Client: The target is an ACT domain-containing protein, with this sequence: MTGDLVMAARNRVLGSRGPRESRYAQLPVLPIGSVSTRYYVSIHVADKPGVLSTVAAEFAKRDISIAEVRQEGVADEGGHPIGARIVVITHRATDAALSDTVAALADLDVVKRVASVLRLEGTAE
The starting design is a 66-residue minibinder: MSAREIARELRRDFRRALRRSSRDEAFGVFLDFADLLMERIPPSERRFVYRAQNEFFEILRRWLNQ

Modelled complex:
Amino acid sequence: MTGDLVMAARNRVLGSRGPRESRYAQLPVLPIGSVSTRYYVSIHVADKPGVLSTVAAEFAKRDISIAEVRQEGVADEGGHPIGARIVVITHRATDAALSDTVAALADLDVVKRVASVLRLEGTAE
Amino acid sequence: MSAREIARELRRDFRRALRRSSRDEAFGVFLDFADLLMERIPPSERRFVYRAQNEFFEILRRWLNQ
């Protein structure tokens, strides 16, 4: 993502009126890494005790508060458990802190992959 | 003891532990009980464990928003 858009695809203007798209004031452009939003992160992990704590610790190391956690099992064709999917929704975090967190998650032995990372700019409401 | 009975027992204990915790400690309490669910319920019941962990997280969320 280029650093040219603080308000990505959202048509948002804060304070007085100007372009954002539409209703936004002329906000200073921040470096992409300092922009702060909520995030949705989907992670495929090993089916073991302690994995959730290990994942949560990576967010905590970068001062990212977790707003929601959801887990579901993943099974093979025979119904045997082969792993889990963890979904984390964060409170506001900077792009830099989240990017560092995702990189660290990807290096954990218990993490098979980080499947998706999505910015949530109020679209959940 | 069935998975359902284990989860019911742990839910009662979890609610009690939350009442005694500070807001700063509460997420850690949840993580401890999420691990207990994984440890005490047989691996054959993993789908139930994940549903129970999701339920416990919802209990935490409501408790934090009181």
Where do they meet?

Consultant: The target offers a loop from D47 to G50, a helix carrying L52, S53 and A56, and a stretch from I66 to G73 that is mostly strand, with A84 nearby. The binder's helix 2 lies against that loop and helix, while its helix 3 follows the strand and also reaches target D47. All the complexes here are models, so every outcome is a prediction rather than a measurement.

Client: Each round is compared with the best design so far, the reference. What does the binder edit Y50->F do to the starting design?

Consultant: Predicted affinity decreases. On helix 3, Y50 hydrogen-bonds to target D47 and rests against Q71, E72, G73 and A84. Phenylalanine keeps the ring, yet the binder can no longer be placed reliably, which suggests that the hydroxyl helps anchor it.

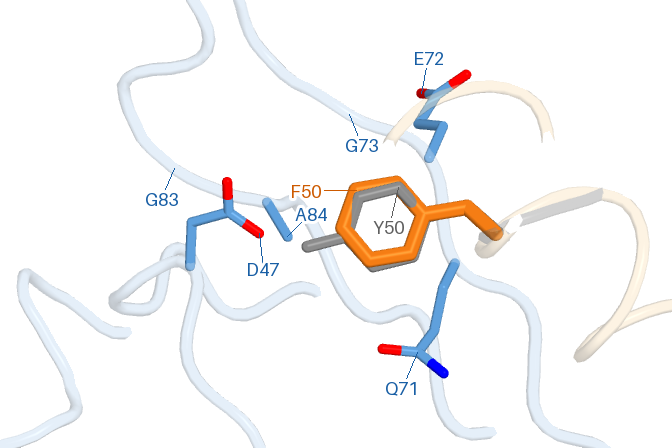
Y50->F overlaid on the reference pose, with the old side chain gray, the new one orange, and target residues including D47, Q71 and A84 blue. Throughout, dashed lines are the polar contacts of just the one model drawn; a bond that most other predictions lack is treated as absent in the text.

Client: What about P43->W, in the loop before helix 3?

Consultant: It lowers predicted affinity. P43 has no lasting contact with the target, and with tryptophan the binder's position is uncertain. Contacts don't explain this, though proline may help shape the turn.

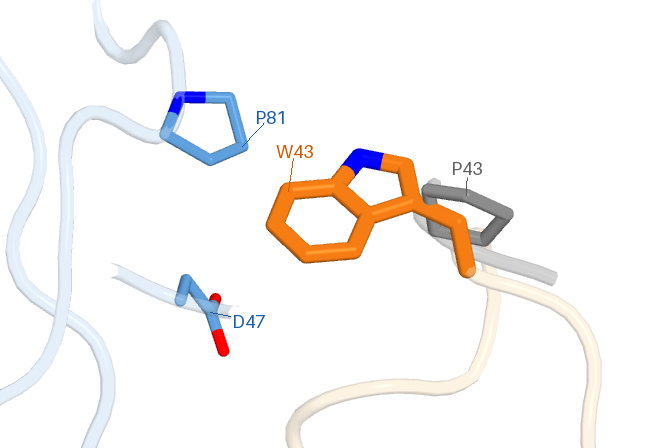
P43->W with target D47 and P81.

Client: And R46->Y, on helix 3?

Consultant: Affinity is predicted to decrease. R46 lies against target D47 and forms a salt bridge with it. Tyrosine has no positive charge to offer that carboxylate, which may be why no dependable binding arrangement emerges.

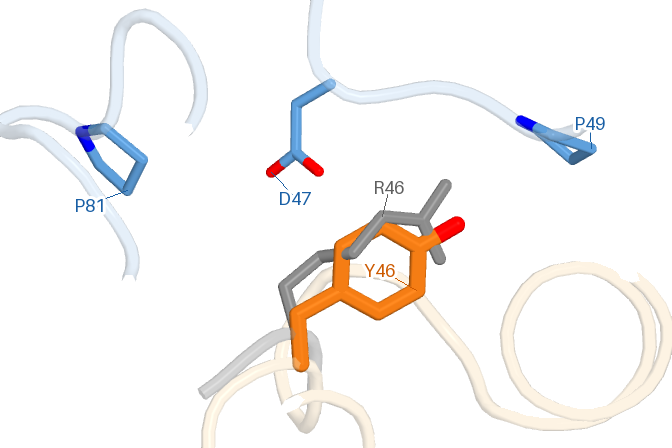
R46->Y with target D47, P49 and P81.

Client: How does Q53->H fare, further along that helix?

Consultant: Predicted affinity goes down. Q53 hydrogen-bonds to target Q71, whereas the variant has no well-defined placement. Histidine can form hydrogen bonds too, but its ring may lack glutamine's reach and flexibility.

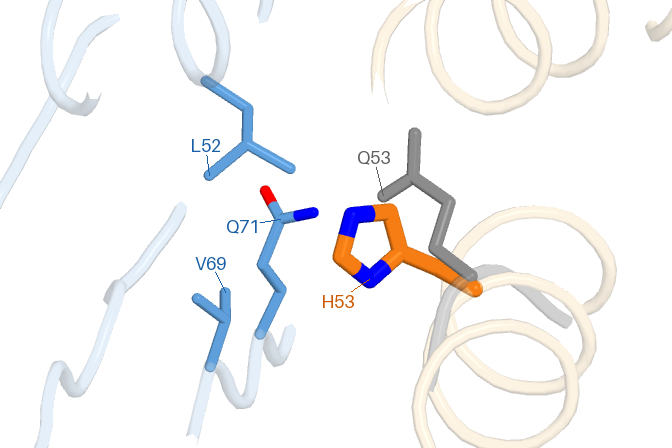
Q53->H overlaid on the reference pose, with target L52, V69 and Q71.

Client: What happens with Y50->A?

Consultant: The result is a decrease in predicted affinity. Alanine removes both the hydroxyl that meets target D47 and the ring that covers the strand, and the modelled complex becomes unreliable. The starting design remains the reference.

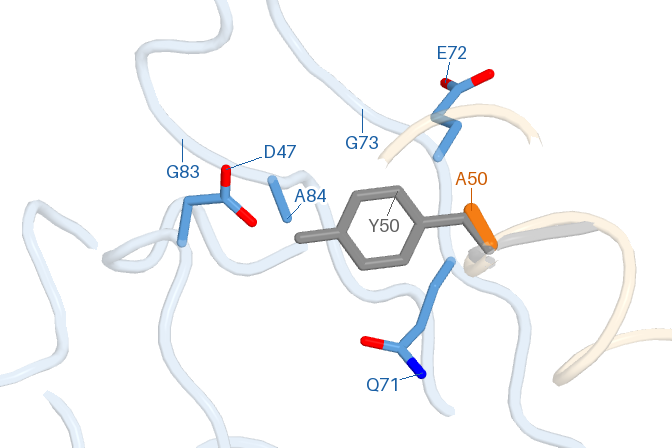
Y50->A overlaid on the reference pose, with target D47, Q71, E72, G73 and A84.

Client: And R61->K, toward the end of helix 3?

Consultant: Predicted affinity increases, making this the new reference. R61 only grazes target A67 and E68, while K61 settles against E68 and forms a salt bridge. Both residues are positive, so the gain probably comes from how lysine positions its charge.

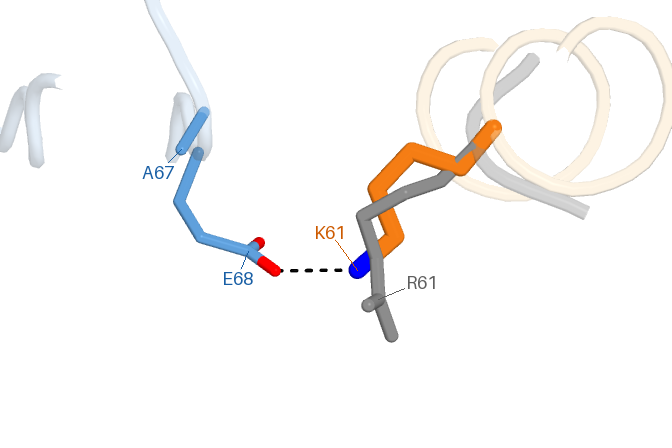
R61->K with target A67 and E68.

Client: The next round combines D24->E and D35->N on helix 2 with F57->M on helix 3. What follows?

Consultant: A large increase in predicted affinity, and all three edits join the reference. Position 24 makes no persistent target contact before or after. N35 keeps the hydrogen bond that D35 makes to the backbone of target G50, but not one to S53. M57 packs against target E68 and V69, giving up phenylalanine's contact with A67.

Elsewhere, binder F27 trades target A56 for V69, binder L31 leaves target S53, and binder K61 comes near the similarly charged target R70. Flexible methionine may let the helices seat better, and a neutral amide may suit the loop, but this round can't separate the edits.

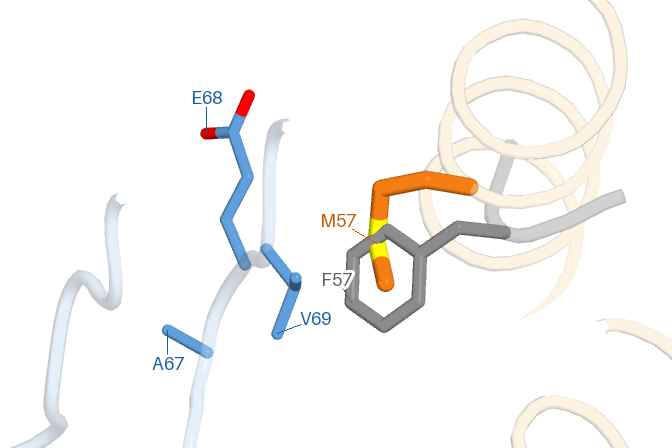
F57->M with target A67, E68 and V69.

Client: What does R46->N do to that reference?

Consultant: Predicted affinity decreases sharply. N46 hydrogen-bonds to target D47, but arginine's salt bridge and packing are gone. A short, neutral partner seems a poor substitute for a long, positive one.

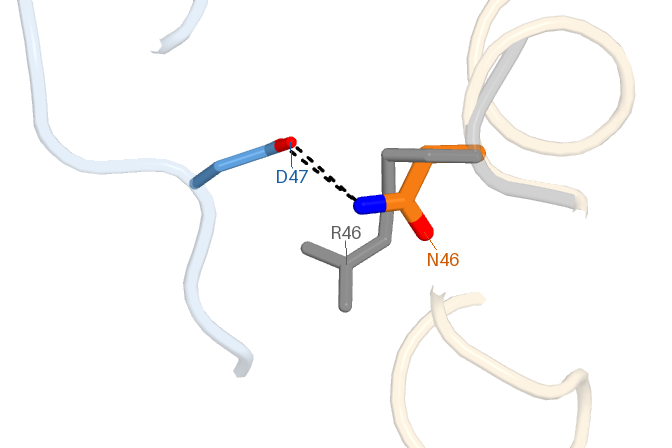
R46->N with target D47, the reference binder overlaid on the new pose.

Client: How about N35->M, N54->G and W63->H together?

Consultant: They bring a large decrease in predicted affinity. In the reference, N35 hydrogen-bonds to the backbone of target G50. N54, on helix 3, packs against target R70, shares a backbone hydrogen bond with it, and bonds to the backbone of Q71. W63, on the same helix, has no regular target partner. The variant can't be positioned with confidence. Losing the two amides could be responsible, as could glycine loosening the helix, but no single edit can be blamed.

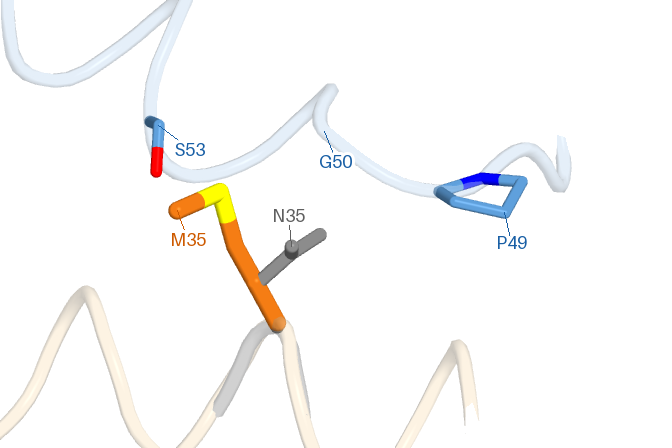
N35->M overlaid on the reference pose, with target P49, G50 and S53.

Client: And F30->N and A34->L on helix 2, along with Y50->S?

Consultant: Predicted affinity falls steeply. F30 rests on target L52, which A34 just brushes, and Y50 spans target D47 and the strand. With the edits, where the binder sits is unclear. Two aromatic rings vanish and leucine might crowd the interface, though their individual shares are unknown.

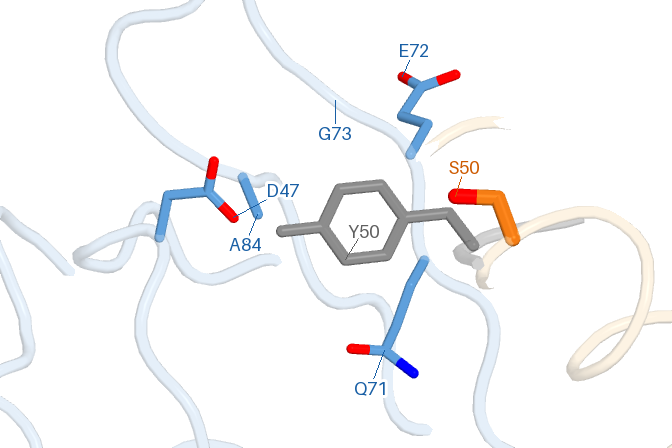
Y50->S overlaid on the reference pose, with target D47, Q71, E72, G73 and A84.

Client: What comes of E58->D, on helix 3?

Consultant: Affinity is predicted to increase, and the edit is carried forward. E58 packs against target R70 and forms a salt bridge with it, but also lies near the negative target E68. The shorter aspartate gives up that packing, keeps the bridge and avoids E68, plausibly easing repulsion. Binder Q53 also gains packing against target Q71.

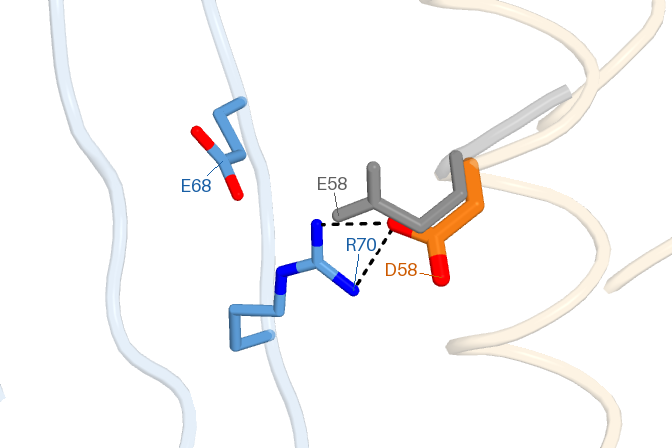
E58->D with target E68 and R70.

Client: How does R46->L compare?

Consultant: Predicted affinity decreases. Leucine still touches target D47 but cannot form the salt bridge. Tyrosine, asparagine and leucine all fall short here, which points to arginine's charge as the useful feature.

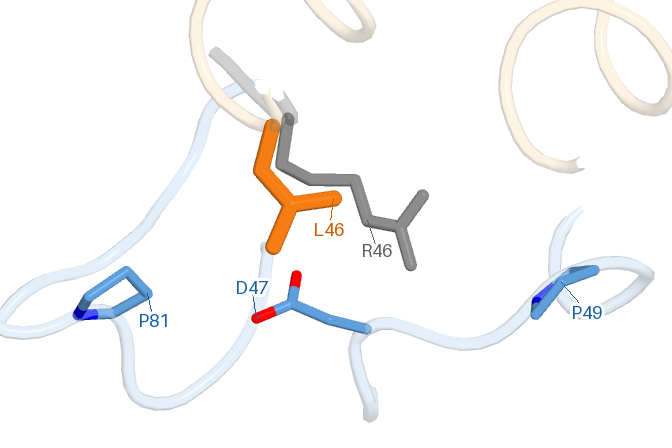
R46->L with target D47, P49 and P81.

Client: What about M57->Y?

Consultant: It greatly decreases predicted affinity. Tyrosine retains the packing against target E68 and V69 and adds hydrogen bonds to the backbone of A67 and E68, while binder K61 is no longer near target R70. That all sounds favorable, so the contacts don't account for the loss.

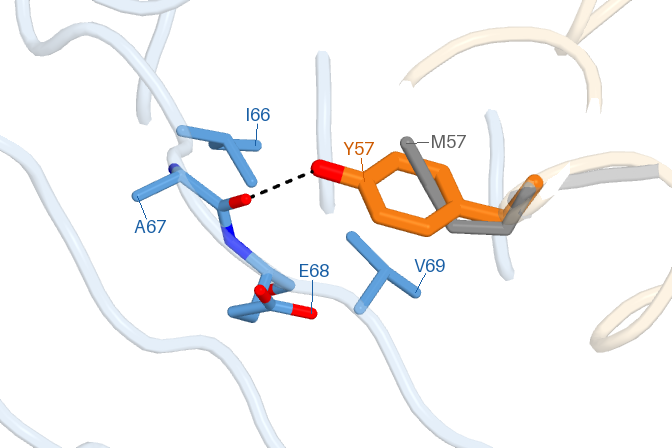
M57->Y with target I66 through V69, the reference binder overlaid on the new pose.

Client: And M57->W?

Consultant: Predicted affinity drops by a wide margin. Tryptophan spreads across target I66 through V69 and hydrogen-bonds to E68, but its neighbors rearrange. Binder F27 returns from target V69 to A56, and binder L31 regains target S53. Binder K61 loses its packing on target E68 and its proximity to R70, while binder D58 ends up near the negative E68. I infer that a bulky ring here disturbs the overall fit, even when it touches more of the target.

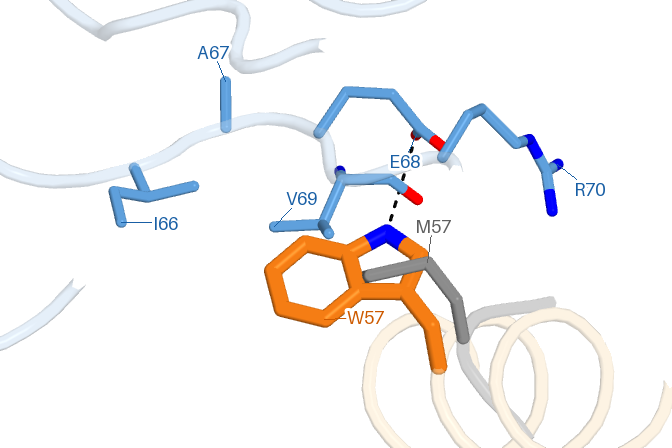
M57->W with target I66 through R70.

Client: What does F30->L give?

Consultant: A decrease in predicted affinity. F30 packs against target L52, whereas leucine only skims target V69, and binder Q53 loses its packing on target Q71. Leucine is hydrophobic but apparently too small to fill this space.

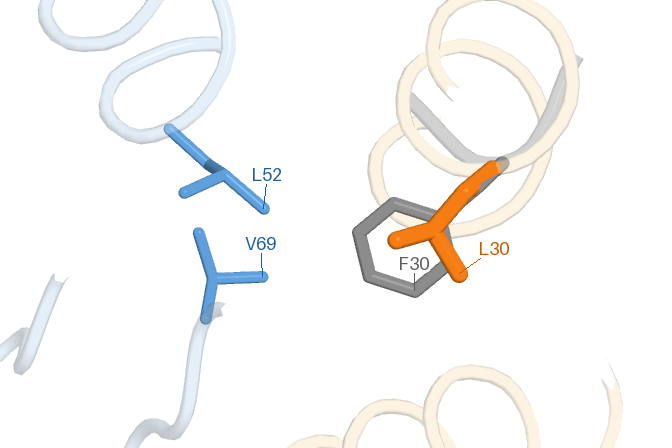
F30->L with target L52 and V69.

Client: And D58->G?

Consultant: Predicted affinity decreases, so D58 stays. Glycine loses the salt bridge to target R70 and makes no stable contact in its place. Binder N54 also loses its backbone hydrogen bond with R70, and binder K61 is no longer close to that arginine. The missing charge pair is a likely cause, perhaps together with a less stable helix.

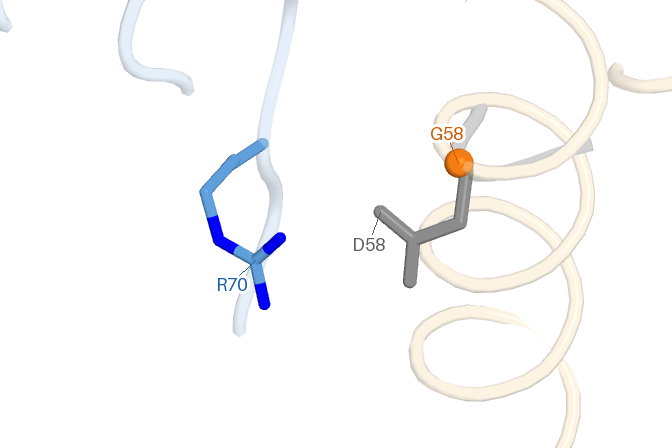
D58->G with target R70.

Client: Which design comes out best overall?

Consultant: The one carrying D24->E, D35->N, F57->M, E58->D and R61->K. Its predicted affinity is far above that of the start, and its interface is modelled with confidence. Its sequence is: MSAREIARELRRDFRRALRRSSREEAFGVFLDFANLLMERIPPSERRFVYRAQNEFMDILKRWLNQ

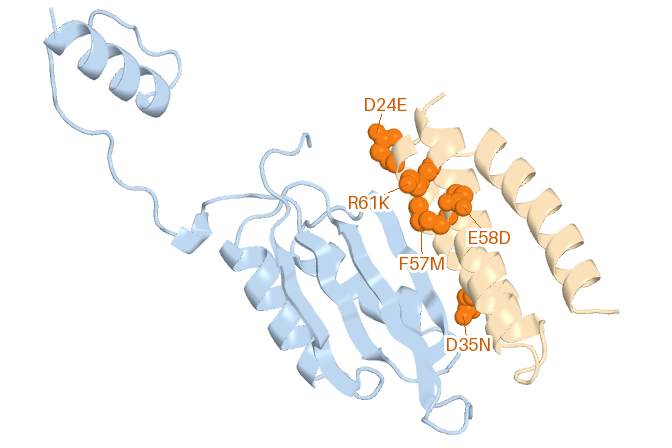
The whole final complex, with the target pale blue, the binder pale orange, and side chains that differ from the start as orange spheres.

Client: So what does this target want from a binder?

Consultant: On helix 2, the predictions favor a hydrophobic face, with F27 against target I66 and V69, F30 and L31 around target L52, and M38 on target K48 and P49. Beside it, N35 supplies a hydrogen bond to the loop backbone.

On helix 3, they favor well-placed charges: R46 for target D47, a short acid at 58 for target R70, and lysine at 61 for target E68. Along the strand they prefer tyrosine at 50, hydroxyl included, the amides Q53 and N54, and a flexible methionine at 57.

They argue against neutral replacements at 46, aromatic rings at 57, a smaller side chain at 30, histidine at 53, glycine at 58 and tryptophan in place of P43. Extra contacts alone don't ensure higher predicted affinity, so check what each edit does to its neighbors.